# Shaping a minibinder against a DUF3016 protein

The target was a DUF3016 domain-containing protein from Undibacterium.

Target sequence: MKKLLLATLLLGSLSHTALAGEAKVSWGKLDNFSDIHPGHSENKDQFRARLMQEFADVFNGFAQKLPEGFVLQIDVSDLDLAGDIRPGIWLQGTQIRLMREIYWPKMSFTYELRNAQQEVVAKGKEELNDMDYLHRVKIPSGKTSFDYEEKMLQTWFKRQVATGQFPSKDSKAIAGNP

Starting binder: QERRRDDVELKFYKENDYYILRLTFDDGKVYEIKIEKEDGKYPPKEEKTSDGKVIYAELDDKGQLTVVIKE

Predicted structure:
Amino acid sequence: MKKLLLATLLLGSLSHTALAGEAKVSWGKLDNFSDIHPGHSENKDQFRARLMQEFADVFNGFAQKLPEGFVLQIDVSDLDLAGDIRPGIWLQGTQIRLMREIYWPKMSFTYELRNAQQEVVAKGKEELNDMDYLHRVKIPSGKTSFDYEEKMLQTWFKRQVATGQFPSKDSKAIAGNP
Amino acid sequence: QERRRDDVELKFYKENDYYILRLTFDDGKVYEIKIEKEDGKYPPKEEKTSDGKVIYAELDDKGQLTVVIKE
């Protein structure tokens, strides 16, 4: 029987998911979003799948700082990717995504944070925009199209922790001691 | 359709074995950036304009051209 494999999987998984929170991300009707165009020849459905996965990875990266058993639910209603797509001035099917100070990213979502007892401990609605986005990401990583959006969301998450809206698993009871 | 006025026109085209990105600003200044394959990849390109702007251009492996213009 595979009992040893089950025990091995539990030991292997204790390294990252058993000791932290998690995030769950849901998306509204993508056809209604302000700008989630690929800006290149990538298939629209493949781009959208990659976008949803990469944003889920971003939020789960934030959740690694939450206490074990916490679940951060994110419901995205709109996304306006950084930059502007320049259709009609392109050769060989290549579109240009132009990043200038006037083309800041925007994102609308609701969030709900539940503790290990599934009680809601924080919730809200955000309409984020990062008008200063070009100064926050100095060198594009080349890894993904979403570096600017990730930085905007990171700033939001850090503010939730700094203001005490979200607990931190690494936070001692220094400021919150009764 | 309310958006801010954009003071630059972009044209992207292939010439021989490389790409040209041409930027034409409203003041009539034109900049051309040559994007050429090196060791199987297109390295990022950066140019400074005479009025102090920095232009960054990167063609990724999915064929997306990203252009950043910083004041």

All structures and binding effects described here were predicted by computation, not measured.

## The N-terminal loop and first strand

The first candidate changed the binder's R to K at position 3, R to N at 4, Y to F at 13 and K to P at 14, and the predicted effect on binding was favorable. R3 had only grazed target D84, whereas K3 formed salt bridges with target D35 and D80 and hydrogen-bonded to the G83 backbone. Matching this acidic patch plausibly helped, though no mutation was tested alone. All four were kept.

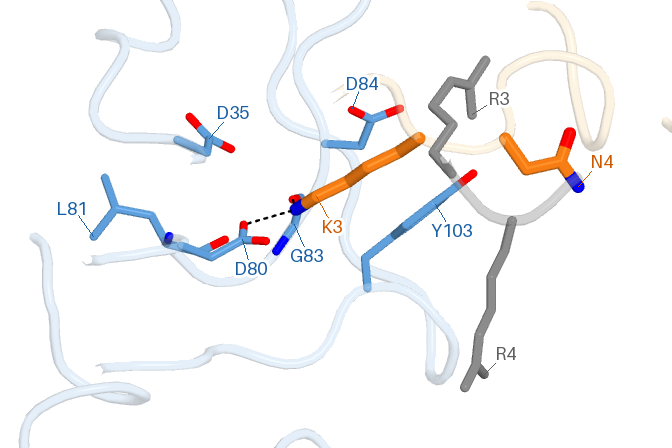
R to K at position 3 and R to N at 4 near target D35, D80 and D84, old binder overlaid on the new pose, with old side chains gray, new ones orange and target residues blue. Dashes in these pictures mark polar contacts in a single prediction; the discussion ignores those that don't recur across predictions.

## The sixth strand and its neighbors

With R to T at position 5, V to L at 8, P to L at 14 and V to T at 67, predicted affinity fell sharply. T67 kept its backbone hydrogen bonds but lost valine's contact with target I96, suggesting that a hydroxyl suited this nonpolar surface poorly. Position 5 also lost its salt bridge to target D84.

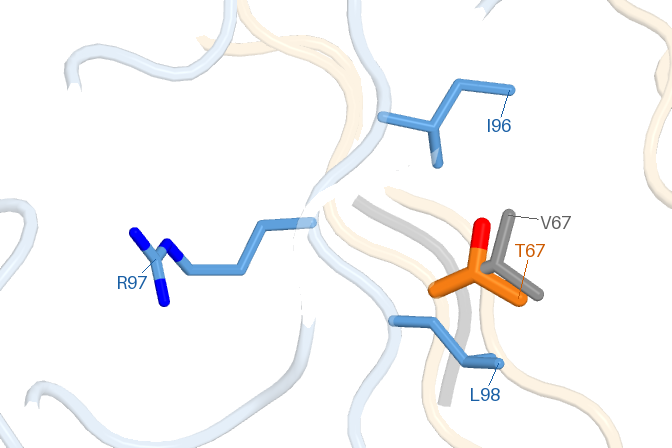
V to T at position 67, beside target I96, R97 and L98.

D to Q at position 7, Q to S at 64 and V to E at 67 seemed to hurt modelled binding badly. The binder adopted a different pose, without position 7's salt bridges to target R86 and R100 or position 67's packing and backbone pairing. A charge was probably hard to bury against target I96 and L98.

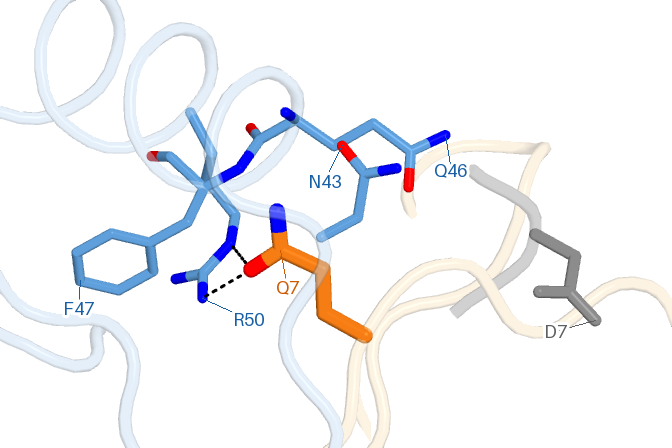
D to Q at position 7 near target Q46 and R50, old binder overlaid on the new pose.

Next to the best design so far, the candidate with L to N at position 10, F to Y at 12, V to A at 67 and E to S at 71 was predicted to bind far worse. The pose shifted. Neither polar N10 nor small A67 covered target I96 and L98, and S71 gave up a salt bridge to target R100.

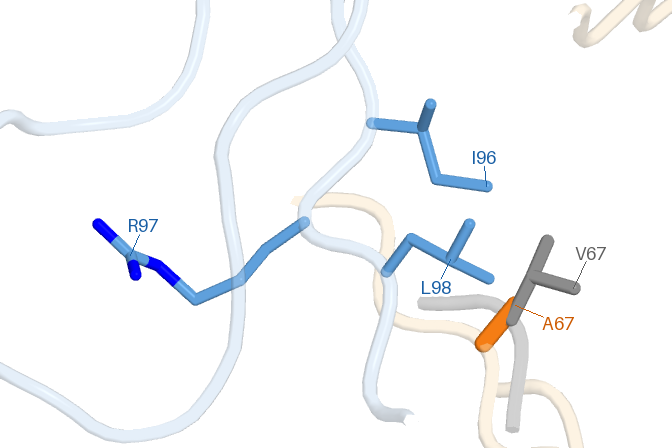
V to A at position 67, beside target I96, R97 and L98.

Applying L to M at position 10, L to E at 65, T to D at 66 and I to L at 69 sent expected binding far down. No reliable pose emerged. L65 and T66 had rested against target I96 and M99, so acids there may have been mismatched.

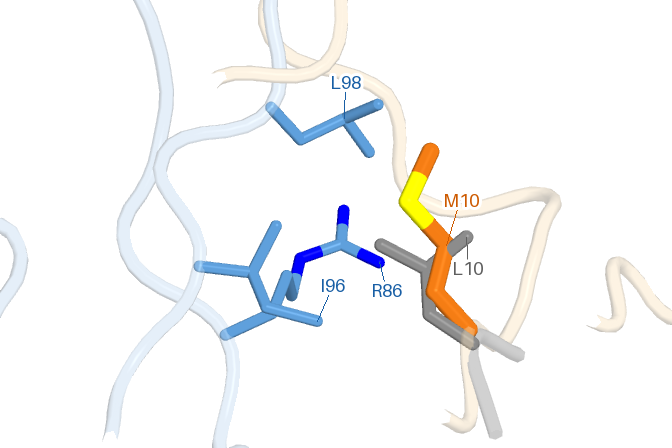
L to M at position 10, overlaid on the earlier pose near target R86, I96 and L98.

P to W at position 14, K to E at 62, V to A at 68 and K to L at 70 were evaluated together, and the prediction was strongly unfavorable. V68 and K70 had contacted target M99 and L134, but this candidate could not be placed with confidence, leaving the cause unclear.

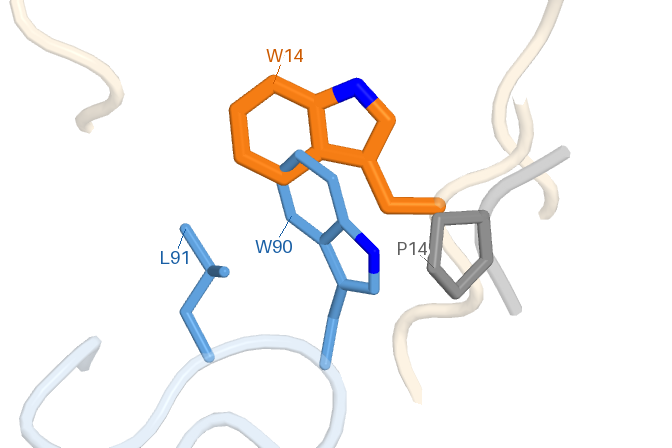
P to W at position 14, overlaid on the earlier pose near target W90 and L91.

With N to M at position 4, K to E at 62 and V to I at 68, computed affinity dropped steeply. I68 added contact with target P140, but M4 lost backbone hydrogen bonds to target R86 and Y103. E62 lay near target E42, possibly trading one repulsion, between lysine and target R50, for another.

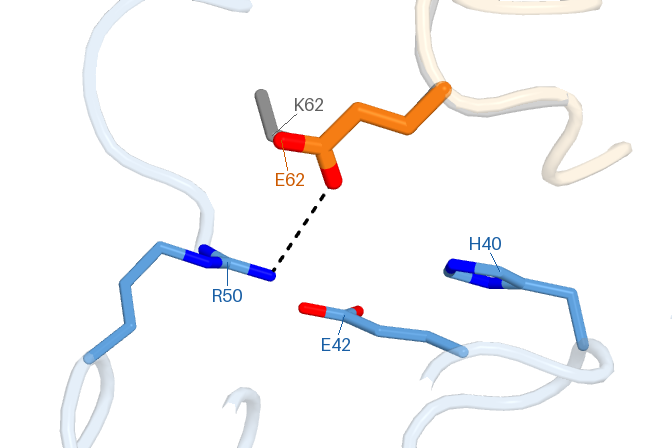
K to E at position 62, beside target H40, E42 and R50.

Q to M at position 1, F to L at 25 and I to V at 69 appeared to weaken predicted binding greatly. The shorter V69 no longer reached target L98, and in the shifted pose binder K3 lost its salt bridge to target D80.

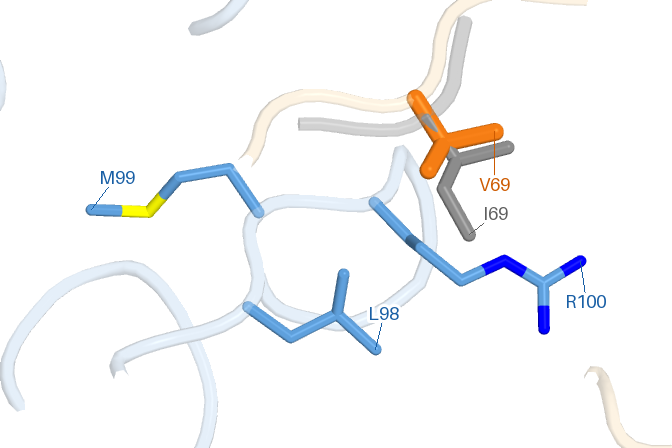
I to V at position 69, beside target L98, M99 and R100.

## Around the target's arginines

Compared with the best design so far, still the first candidate, one carrying E to S at position 2, E to H at 58 and K to R at 62 was predicted to bind better. Unlike glutamate, neutral S2 hydrogen-bonded to target D84, and binder D6 regained salt bridges with target R86 and R100. R62, like lysine, lay against the similarly charged target R50, which offered no obvious explanation. All three mutations were carried forward.

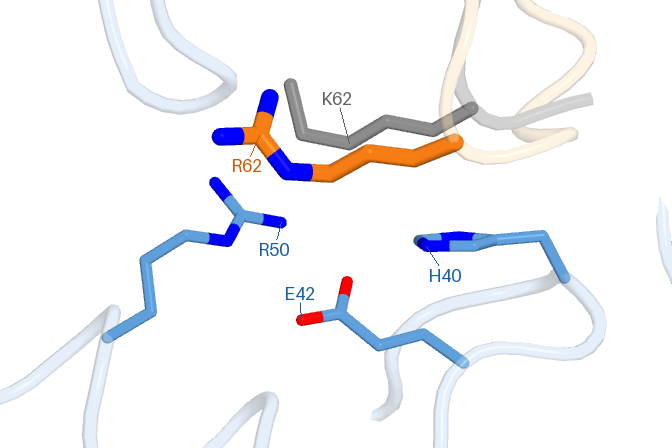
K to R at position 62, beside target H40, E42 and R50.

When N to I at position 4, F to Y at 12, F to P at 25 and K to R at 70 were applied, expected binding plunged. The pose shifted, and binder D7 and E71 lost their salt bridges to target R100. Proline, lacking a backbone hydrogen-bond donor, may have distorted the binder's second strand.

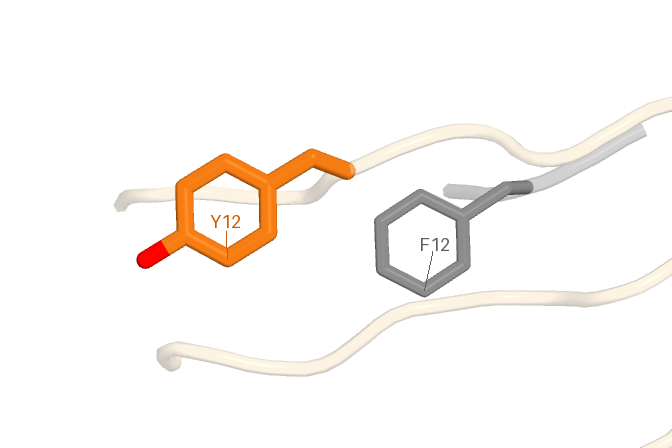
F to Y at position 12, old binder overlaid on the new pose, with no target residue close enough to draw.

For D to V at position 6, Y to W at 56, L to D at 65 and V to F at 68, the computed verdict was strongly unfavorable. The larger aromatics added contacts with target I139 and L134, but V6 could not keep aspartate's salt bridges to target R86 and R100, and the pose moved. D65 also set a charge against target I96.

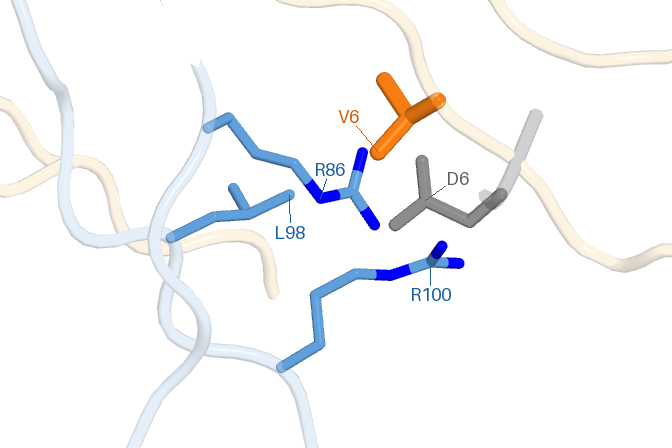
D to V at position 6 near target R86, L98 and R100, old binder overlaid on the new pose.

With N to A at position 4, K to R at 11, R to Q at 62 and L to M at 65, predicted affinity fell. The contacts did not explain why: Q62 removed a like charge beside target R50, R11 reached target W90, and M65 preserved leucine's interactions.

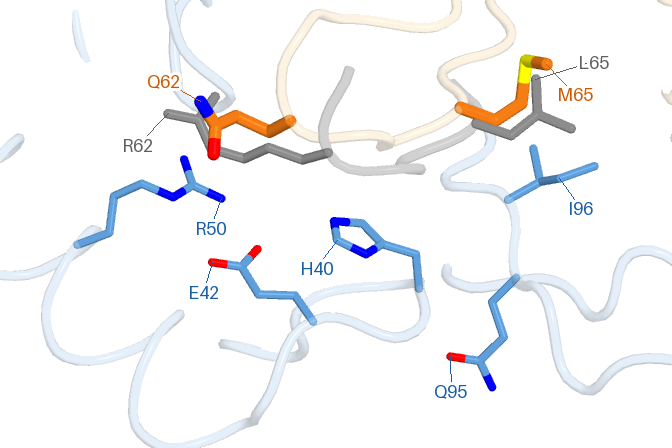
L to M at position 65 and R to Q at 62, near target H40, R50 and I96.

Q to A at position 1, E to S at 9, Y to F at 56 and R to I at 62 seemed to hurt modelled binding. F56 lost tyrosine's contact with target P140, and the shorter I62 only brushed target R50, so reduced packing may have contributed.

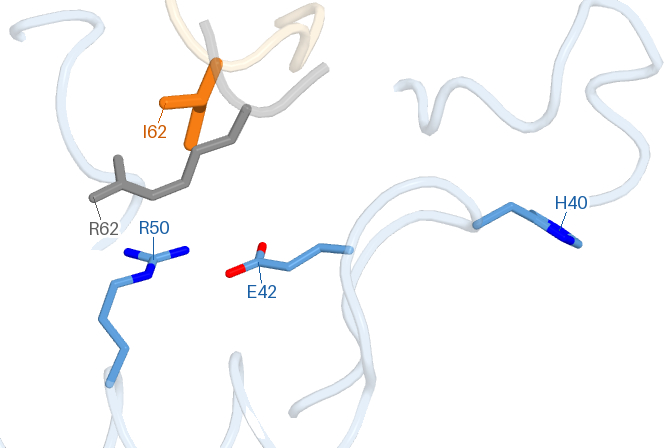
R to I at position 62, beside target H40, E42 and R50.

## The target's loops at W90 and I139

Against the best design so far, the candidate with R to P at position 5, K to E at 11, P to T at 44 and K to Q at 45 was predicted to bind better. None of the replaced residues had held a steady contact. Now T44 met target I139, E11 grazed target I89 and W90, and binder K3 formed a salt bridge with target D35. Shedding positive charge may also have suited this arginine-rich site. All four were kept.

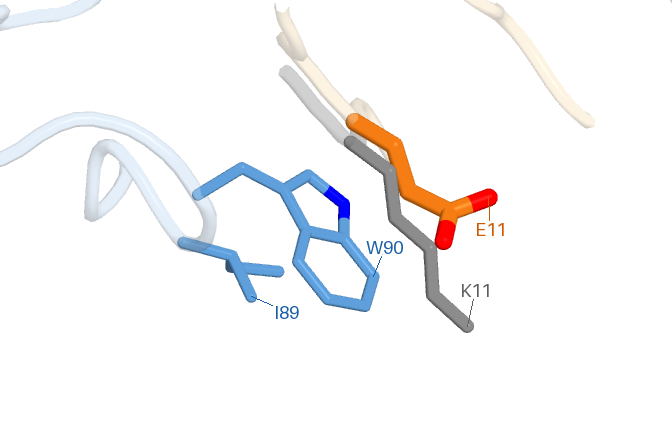
K to E at position 11, beside target I89 and W90.

Applying N to E at position 4, E to D at 11 and T to A at 44 lowered expected binding greatly. In a different pose, E4 paired with target R100 but sat near the like charge of target E101, while A44 lost contact with target I139.

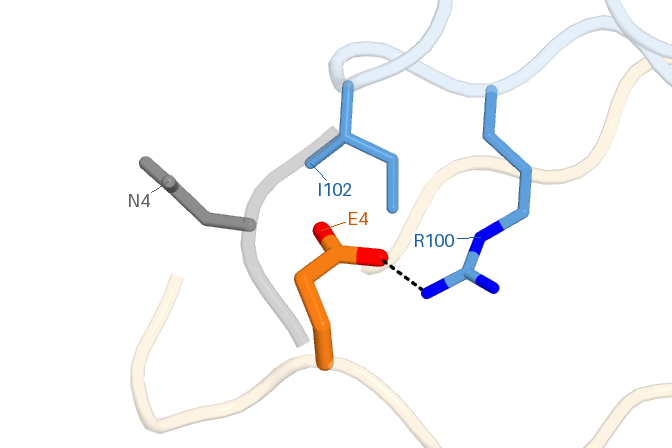
N to E at position 4 near target R100 and I102, old binder overlaid on the new pose.

S to E at position 2, V to I at 8, T to G at 44 and R to K at 62 were evaluated, and the prediction was strongly unfavorable. E2 lost serine's hydrogen bond to target D84, and G44 had no side chain to offer target I139. Binder D7 also lost its salt bridge to target R100.

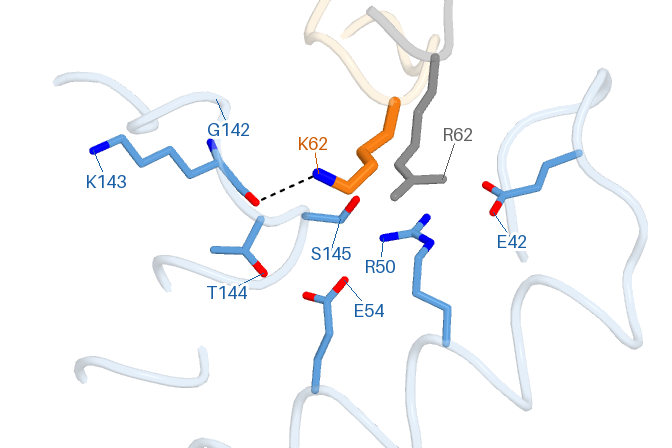
R to K at position 62, near target E42, R50 and E54.

## The whole interface

The best design combined the mutations of the first, ninth and fourteenth candidates. It was predicted to bind far better than the start, with a confidently modelled interface.

Final binder: QSKNPDDVELEFFPENDYYILRLTFDDGKVYEIKIEKEDGKYPTQEEKTSDGKVIYAHLDDRGQLTVVIKE

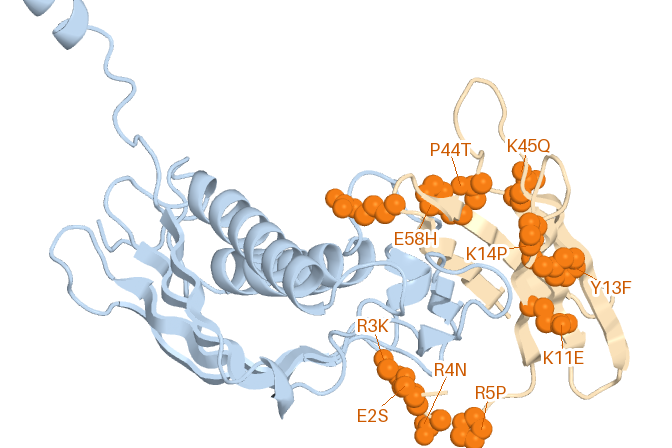
The final complex, with the target pale blue, the binder pale orange and side chains that differ from the start as orange spheres.

Because mutations always came in groups, preferences at single positions remained inferences. The predictions favored a binder strand whose positions 65, 67 and 69 paired with the backbone of target Q95, R97 and M99. Nonpolar side chains there, with binder L10 and F12, covered target I96 and L98.

Around that core, they favored serine at 2 and lysine at 3 for the target's acidic D35, D80 and D84, and acids at 6, 7 and 71 for the patch formed by target R86 and R100. Threonine at 44 and tyrosine at 56 met target I139, and arginine at 62 lay against target R50 despite its charge.

They disfavored candidates that put acids at 65 to 67, shortened the nonpolar side chains at 67 or 69, made position 10 polar, trimmed position 44 to alanine or glycine, or removed the acids facing target R100.